# A minibinder against a Rhizobium sensor histidine kinase

The binder covers a largely helical face of a sensor histidine kinase from Rhizobium, where a hydrophobic patch is bordered by polar and charged side chains. All structures and binding effects described here come from computation, not measurement.

Target sequence: MSADLKDLLQQAAGETWSDRISCNGPIVHLGPSKILGASMIFHELATNAVKYGALSKNDGTVRVTWALEEGLAGRTYVNCRWHEHNGPSVQPPQRKGYGTEMIEGTAAHLGGRVELSYAPEGLAATIRIPV

Starting binder, 91 residues: SVDDLPDPRPLRELLRRNPGIRPSADDLLFFFDFYRRLGPPAERFDRAALERAIRRGDYRRQIDLLFDVVDAALRVMRREARRERRRLGLR

Computed backbone of the complex, before any changes:
């Protein structure tokens, strides 16, 4: 059984935040072995956005876009990009918090990776996981 | 505010209602161990109970045990966020 990526993103955001998180990309179905991990990554990103990021401010937003990519050995990956806008100024943390460790460790656990960019205009995350 | 943190209950219900989306044993134990480190010291999170639920194929029990730990970790995160705001003089 598989799940739609957009639905997982919207579930992680919940009713409170879904209007401020835009989700755009092709229809992508994640296999059953990817659903829990992907949902936890999105939940943690949304949580961080509310606590410290764009969603901590009234006019802050998140834009999520994704595309399918072919990786090594012809394995298909989703490349998902999480971009925060109109939030407080962002600086790289001195130490990784538990949320960052979870996001990076979960992506690796799923056979992918996450890259985080702490630009002053907002956090950007690139999540690559096999589908 | 920190009281409006994203709610994990919809994911819990999705997994409980859809046995075909069964997380692997490795996934369950990975997330259990991760969130257990964040939970309050006084709460008991029985890893052996999760392992038994996995061996028995008890899906509902597996999800309930995992999300008990997740909920405890969220309570810790909310308390720490409130404490930090008080330390900074914020409301």
């Amino acid at each position: 059984m598989s799940a739609d990526l957009k639905d997982l993103l919207q579930q992680a955001a919940g009713e409170t935040w879904s209007d401020r998180i835009s989700c755009n990309g092709p229809i992508v179905h994640l296999g059953p072995s990817k659903i829990l991990g992907a949902s936890m990554i999105f939940h943690e990103l949304a949580t961080n956005a509310v606590k410290y990021g764009a969603l901590s401010k009234n006019d802050g937003t998140v834009r999520v876009t994704w595309a399918l990519e072919e990786g090594l050995a012809g394995r298909t990956y989703v490349n998902c990009r999480w971009h925060e806008h109109n939030g407080p100024s962002v600086q790289p943390p001195q130490r990784k918090g538990y949320g960052t460790e979870m996001i990076e460790g979960t992506a690796a656990h799923l056979g992918g990776r996450v890259e985080l960019s702490y630009a002053p205009e907002g956090l950007a995350a690139t999540i690559r996981i096999p589908v | 505010s920190v009281d409006d943190l994203p709610d994990p209950r919809p994911l819990r219900e999705l997994l409980r209602r859809n046995p075909g989306i069964r997380p692997s044993a490795d996934d369950l134990l990975f997330f259990f161990d991760f969130y257990r480190r964040l939970g309050p010291p006084a709460e008991r999170f029985d890893r052996a109970a999760l392992e038994r639920a996995i061996r028995r194929g008890d899906y509902r029990r597996q999800i309930d045990l995992l999300f008990d730990v997740v909920d405890a970790a969220l309570r810790v995160m909310r308390r720490e966020a409130r404490r930090e705001r008080r330390r900074l003089g914020l409301r």

The binder's helix 2 lies across target Leu36, Met40, Met102 and His109. Its N-terminal loop runs past target Trp17, His43 and Val50, and its helix 4 reaches target Lys51. Each trial makes one or more replacements in the baseline, the best design so far.

## The central patch and its polar borders

Trial 1 is D7E+Y35W. Binder Asp7 only grazes target His43, while binder Tyr35 packs against target Met40 and Met102. In the predictions, the change seems to hurt badly. No reliable bound arrangement emerges, so new contacts cannot be described. Tryptophan may be too bulky beside the methionines, but neither replacement is tested alone.

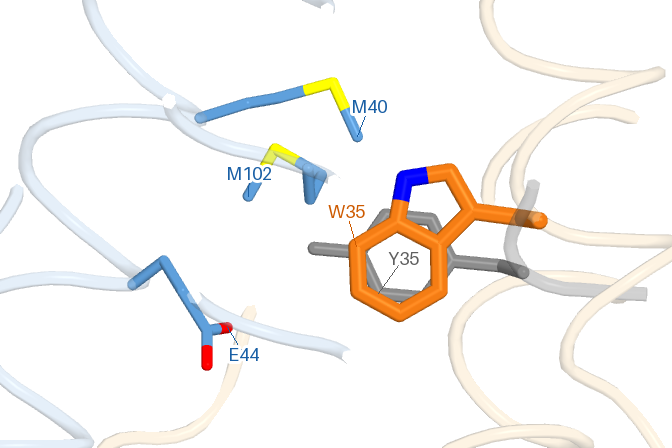
Y35W near target Met40, Glu44 and Met102, with the old side chain gray, the new one orange and target residues blue. In every panel, a dashed line is a polar contact in that particular model; a bond that most other predictions lack is treated as absent in the text.

Trial 2, M77R, replaces a helix 4 methionine resting on target Lys51. M77R is expected to raise affinity for the target, and becomes the baseline. Arginine forms a salt bridge with target Glu44 and a hydrogen bond to Asn48, while binder Phe67 gains contact with target Met40. A polar side chain probably suits this border better than methionine, despite the like charge on nearby Lys51.

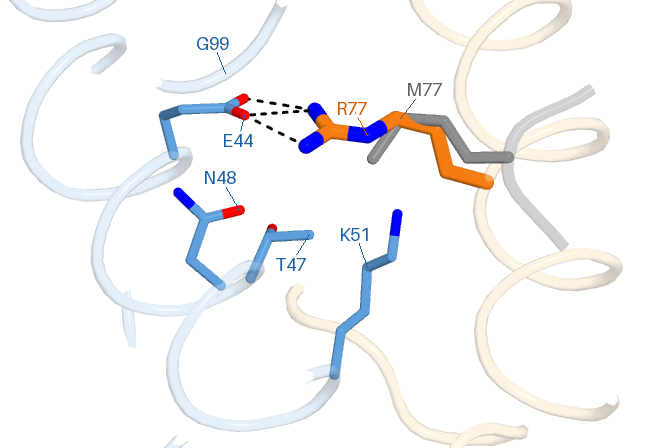
M77R with target Glu44, Asn48 and Lys51.

Trial 3 is F31E+Y35H. Binder Phe31 sits on target Leu36, Gly37, Met40 and Thr106, and binder Tyr35 on Met40. This form is predicted to grip the target less tightly and is dropped. Glutamate hydrogen-bonds to Thr106 and keeps Leu36 and Met40 but loses Gly37; histidine still touches Met40. Placing a charge on a hydrophobic patch is a likely cost, though the histidine may contribute.

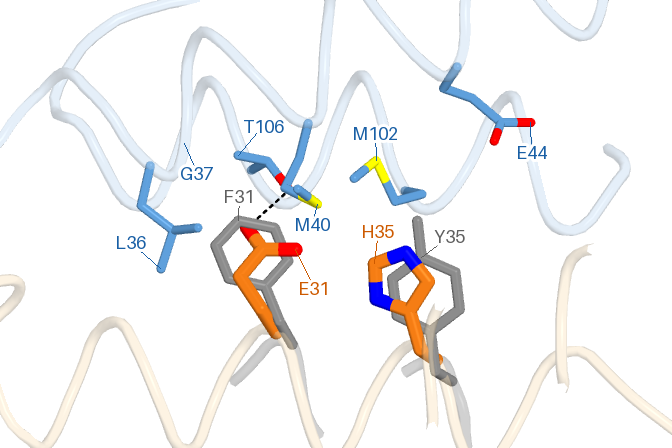
F31E+Y35H with target Leu36, Gly37, Met40 and Thr106.

Trial 4 is D27N+R85W. Binder Asp27 hydrogen-bonds to target His109, and binder Arg85 has no lasting contact. The modelled change seems to hurt greatly and is discarded. Asparagine keeps the His109 bond and adds one to the backbone of target Ser33, while tryptophan meets target Val50, Ser56 and the Lys51 backbone. These added contacts do not explain the result.

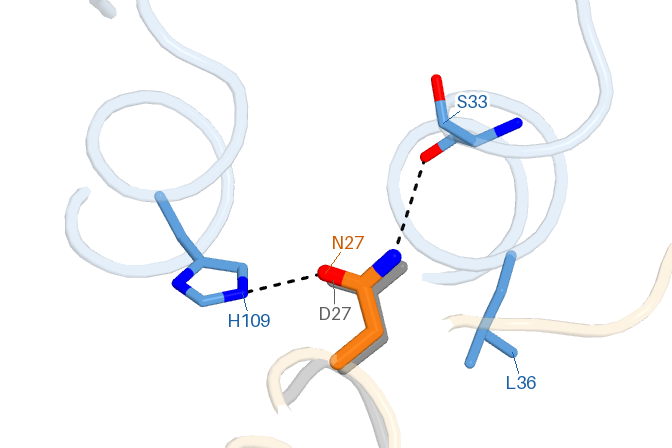
D27N with target Ser33, Leu36 and His109.

## The loops and their neighboring helices

Trial 5 is P8Q+L11S. Binder Pro8 lies against target His43, and Leu11 in binder helix 1 covers target Ser39 and Met40. The pair is expected to lower affinity and is not kept. Glutamine hydrogen-bonds to His43 and serine to target Gln11, but position 11 loses its packing. The new bonds probably do not repay the lost hydrophobic cover.

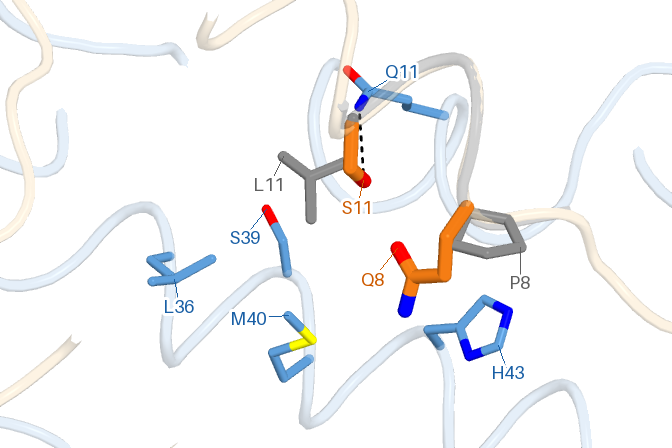
P8Q+L11S with target Gln11, Ser39, Met40 and His43.

Trial 6 is P23S+L38F. Binder Pro23, in a loop, touches target Leu36, and binder Leu38, in helix 2, touches target Tyr98. This form is computed to hold the target less tightly, so the baseline stands. Both new residues keep the same partners, leaving the cause unclear, although serine may loosen a loop that proline stiffens.

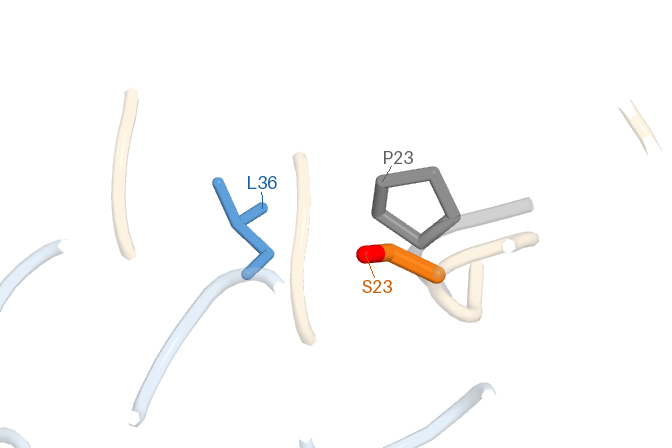
P23S beside target Leu36.

Trial 7, I21F, replaces a binder loop residue lying on target Met1 and Ile35. The change seems to do nothing to predicted binding and is not adopted. Phenylalanine keeps both partners and also reaches target Ser2. Extra contact with a chain end, often a mobile region, may be worth little.

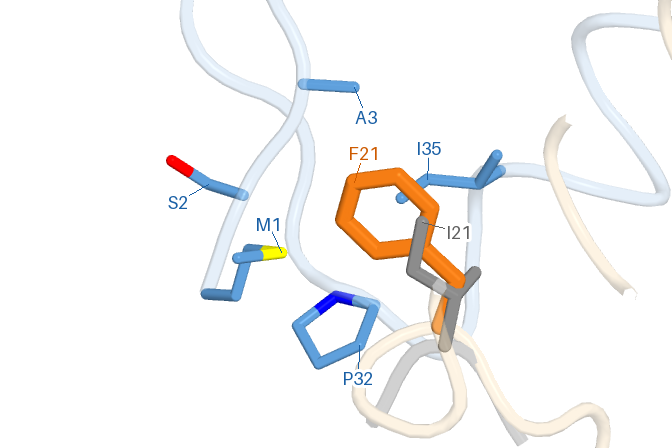
I21F with target Met1, Ser2 and Ile35.

Trial 8 is P8Y+Y35R. Binder Pro8 contacts target His43, and binder Tyr35 contacts target Met40. The pair is expected to leave affinity about intact, and the baseline stays. The new tyrosine spans Met40 and His43, while arginine finds no stable partner. A gain at one position may offset a loss at the other.

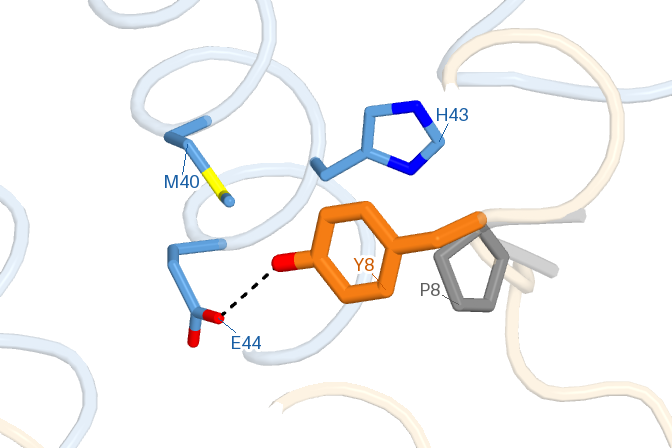
P8Y with target Met40, His43 and Glu44.

## The Lys51 edge and the helix 2 face

Trial 9 is V2A+A81F. Binder Val2 has no persistent target contact, and binder Ala81 touches target Lys51 from helix 4. This form is predicted to grip more tightly, and both replacements enter the baseline. Ala2 stays free of the target, while Phe81 packs on Lys51. The ring plausibly covers more of the lysine's hydrocarbon stem, though its effect is not separated from that of V2A.

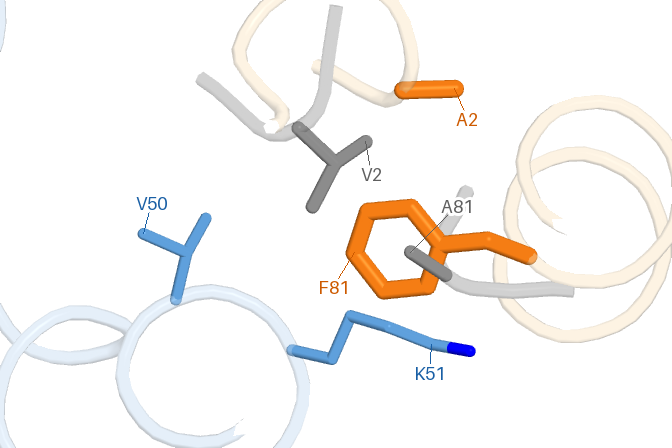
V2A+A81F, with target Val50 and Lys51.

Trial 10 is L5Q+F30G. Binder Leu5 rests on target Val50 and Lys51, and binder Phe30 on target Gly105, Thr106 and His109. In the model, the change seems to hurt severely and is rejected. The binder has no dependable placement. Losing hydrophobic packing at two separate sites is a likely cause, and glycine may also destabilize helix 2.

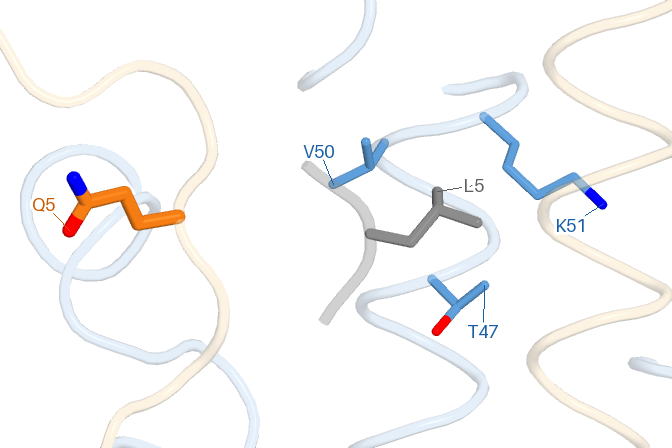
L5Q overlaid on the baseline's pose, with target Thr47, Val50 and Lys51.

Trial 11 is N18S+F34Y. Binder Asn18 touches target Met1, and binder Phe34 lies on target Tyr98, Glu101 and Met102. Affinity is expected to stay about the same, and neither replacement is kept. Serine loses Met1, while tyrosine gives up Glu101 and hydrogen-bonds to target Glu44. These small exchanges may cancel.

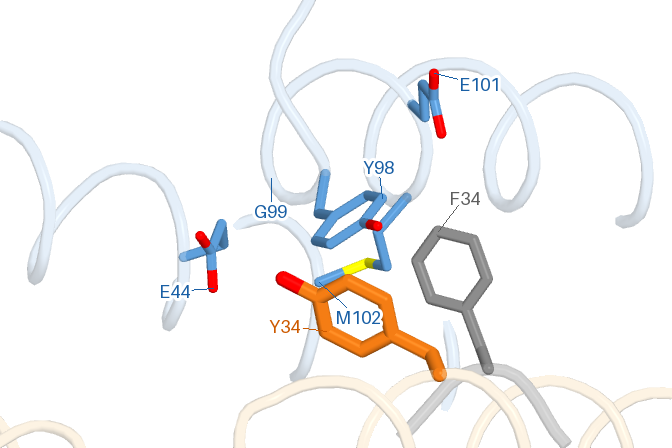
F34Y with target Glu44, Tyr98, Glu101 and Met102.

Trial 12 is I21Y+F81Q. Binder Ile21 contacts target Met1 and Ile35, and binder Phe81 covers target Lys51. This form is modelled as gripping less tightly and is set aside. Tyrosine adds contacts with target Ser2 and Ala3, including a hydrogen bond to the Ser2 backbone, and glutamine still touches Lys51. Since a ring at 21 is tolerated in trial 7, losing the ring at 81 is the likelier cause, though the hydroxyl could matter.

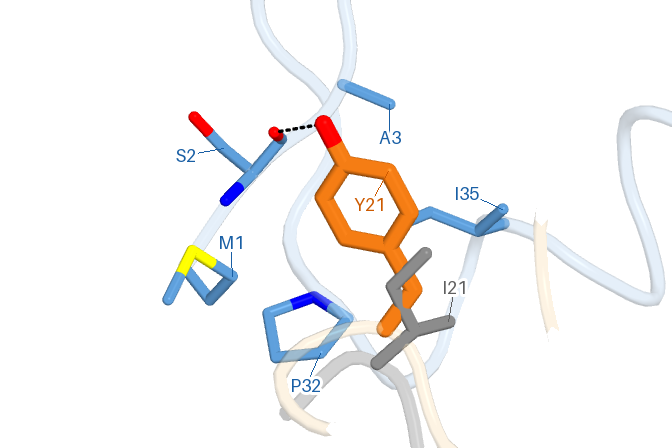
I21Y with target Met1, Ser2, Ala3 and Ile35.

## Helix 4 and the surroundings of His43

Trial 13, R60D, reverses the charge of a binder helix 4 residue with no regular target contact. The change seems to hurt predicted binding and is not retained. Aspartate makes no lasting contact either, so the interface offers no explanation. An effect on the binder's own fold or overall charge is possible.

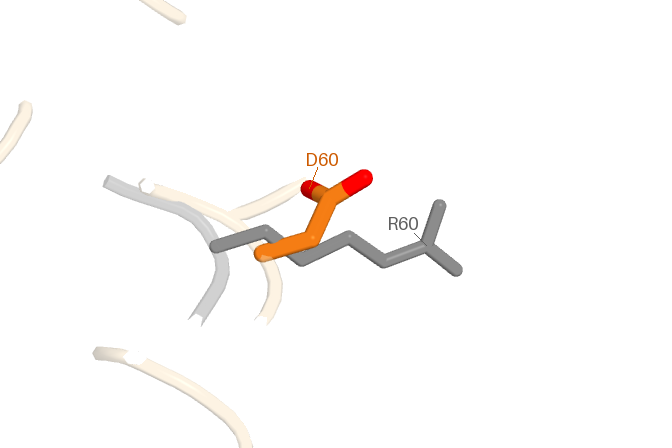
R60D, with no target residue close enough to draw.

Trial 14 is P8L+F34R. Binder Pro8 touches target His43, and binder Phe34 touches target Tyr98, Glu101 and Met102. The pair is expected to raise affinity and forms the new baseline. Leucine spans target Met40 and His43, while arginine keeps only Met102. Binder Tyr35 also gains Met102, and binder Leu74 gains His43. Better hydrophobic cover around Met40 and His43 may be responsible, but the two replacements cannot be credited separately.

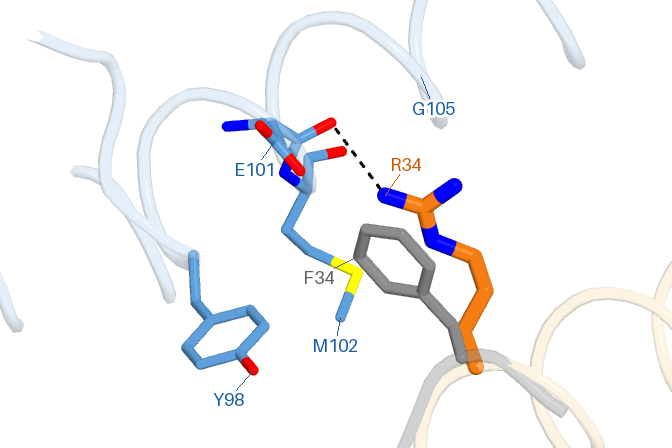
F34R with target Tyr98, Glu101, Met102 and Gly105.

Trial 15 is D4N+P6L. Binder Asp4 packs on target Trp17 and makes a backbone hydrogen bond with it. Binder Pro6 makes one with target His43 and lies on Ala46, Thr47 and Val50. This form is predicted to grip less tightly and is dropped. Asparagine only brushes Trp17. Leucine keeps the His43 bond and Ala46 but trades Thr47 and Val50 for target Ala13 and Trp17. The original pair probably seats the loop better.

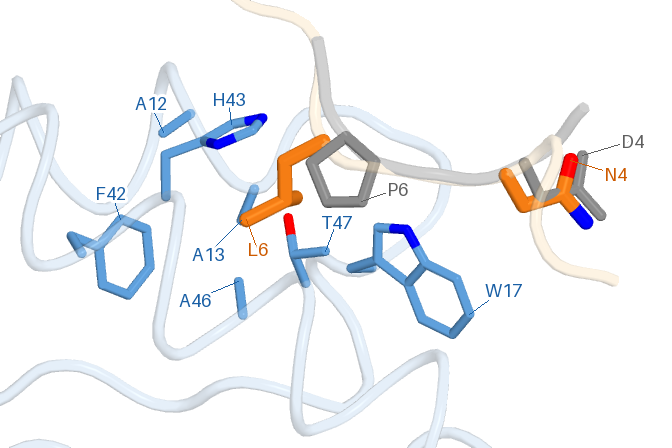
D4N+P6L with target Ala13, Trp17, His43, Ala46 and Thr47.

Trial 16 is L8I+R77Q. Binder Leu8 covers target Met40 and His43, and binder Arg77 pairs with target Glu44 near Lys51. The change seems to do little to computed binding, so the baseline remains. Isoleucine keeps only His43 and glutamine just skims Lys51, while binder Phe67 and Val70 pick up Met40. The salt bridge thus appears dispensable here, perhaps because repulsion from Lys51 disappears with it.

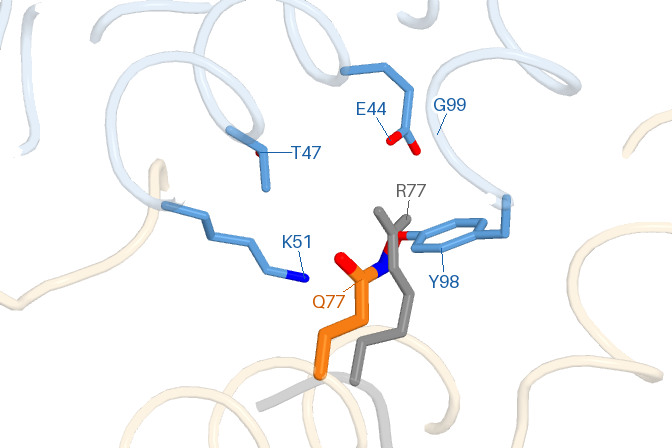
R77Q with target Glu44, Thr47 and Lys51.

## Around His109 and Met40

Trial 17, D26E, lengthens a binder helix 2 residue that scarcely reaches target His109. It is expected to leave affinity essentially intact and is not adopted. Glutamate is just as marginal a contact, which suggests that the extra length finds nothing useful.

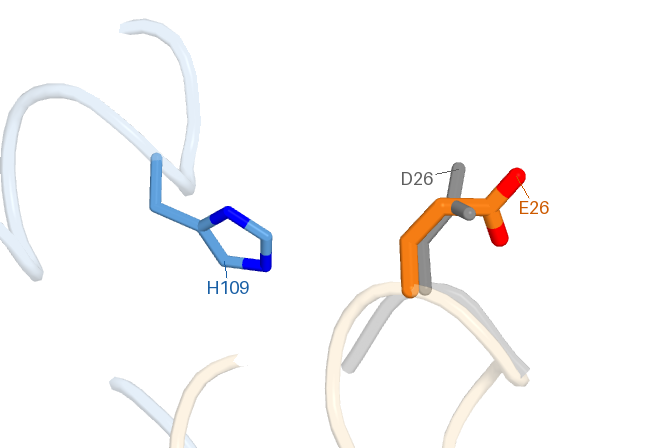
D26E near target His109.

Trial 18 is L8K+L11I. Binder Leu8 lies on target Met40 and His43, and binder Leu11 on target Ser39. This form is computed to bind less tightly and is discarded. Both positions keep their partners, and lysine adds a hydrogen bond to His43 and a salt bridge with target Glu44. The cost of shielding its charge from water may outweigh these bonds, or branched isoleucine may fit helix 1 poorly.

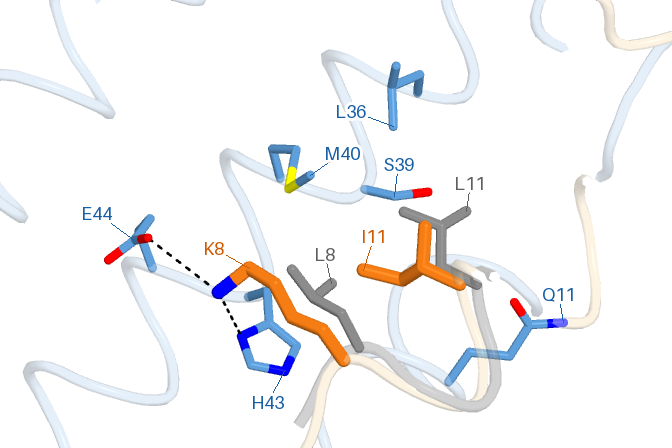
L8K+L11I with target Ser39, Met40, His43 and Glu44.

Trial 19 is D7H+V70L. Binder Asp7 makes glancing contact with target His43, as binder Val70 does with target Met40. The change seems to make no real difference in the predictions and is not kept. Histidine remains peripheral, and leucine packs on Met40 while binder Leu74 loses His43, possibly an even exchange.

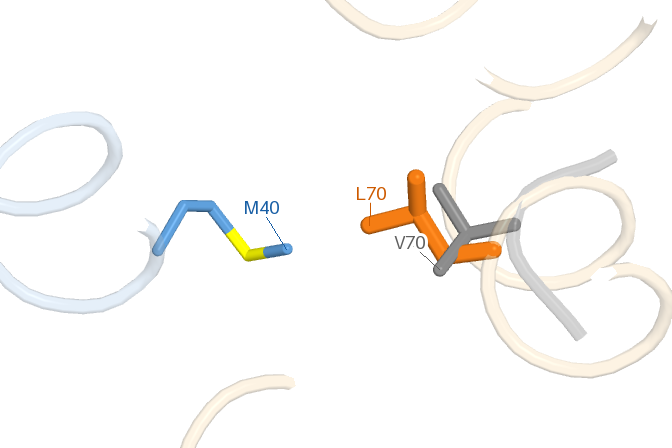
V70L beside target Met40.

## What this surface wants from a binder

The best design is the baseline from trial 14, carrying V2A+P8L+F34R+M77R+A81F. It has a confidently modelled interface and is predicted to bind far better than the starting binder.

Final sequence: SADDLPDLRPLRELLRRNPGIRPSADDLLFFFDRYRRLGPPAERFDRAALERAIRRGDYRRQIDLLFDVVDAALRVRRREFRRERRRLGLR

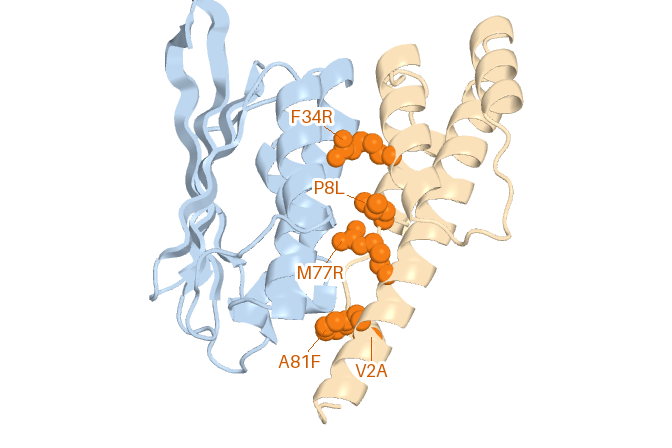
The final complex, with the target pale blue, the binder pale orange and side chains that differ from the start as orange spheres.

The predictions favor hydrophobic cover over the center of this face. Binder Phe30, Phe31 and Tyr35 together cover target Leu36, Met40, Met102, Thr106 and His109, with binder Asp27 hydrogen-bonded to His109. Binder Asp4, Leu5 and Pro6 seat the loop along target Trp17, His43 and Val50. Nearby, the favored design has leucine at binder position 11 and an uncharged, hydrophobic residue at 8.

At the borders, the predictions favor a polar residue at binder position 77, near target Glu44, and a ring at 81, against target Lys51. Position 34 accepts arginine or an aromatic residue. Apart from M77R, these preferences rest on paired replacements and are less certain.

The predictions disfavor designs that strip hydrophobic side chains from binder positions 5, 11, 30 or 31, put tryptophan at 35, or reverse the charge at 60. Added bulk at 21 or 26 brings no predicted gain, and extra hydrogen bonds or salt bridges do not by themselves make a better design.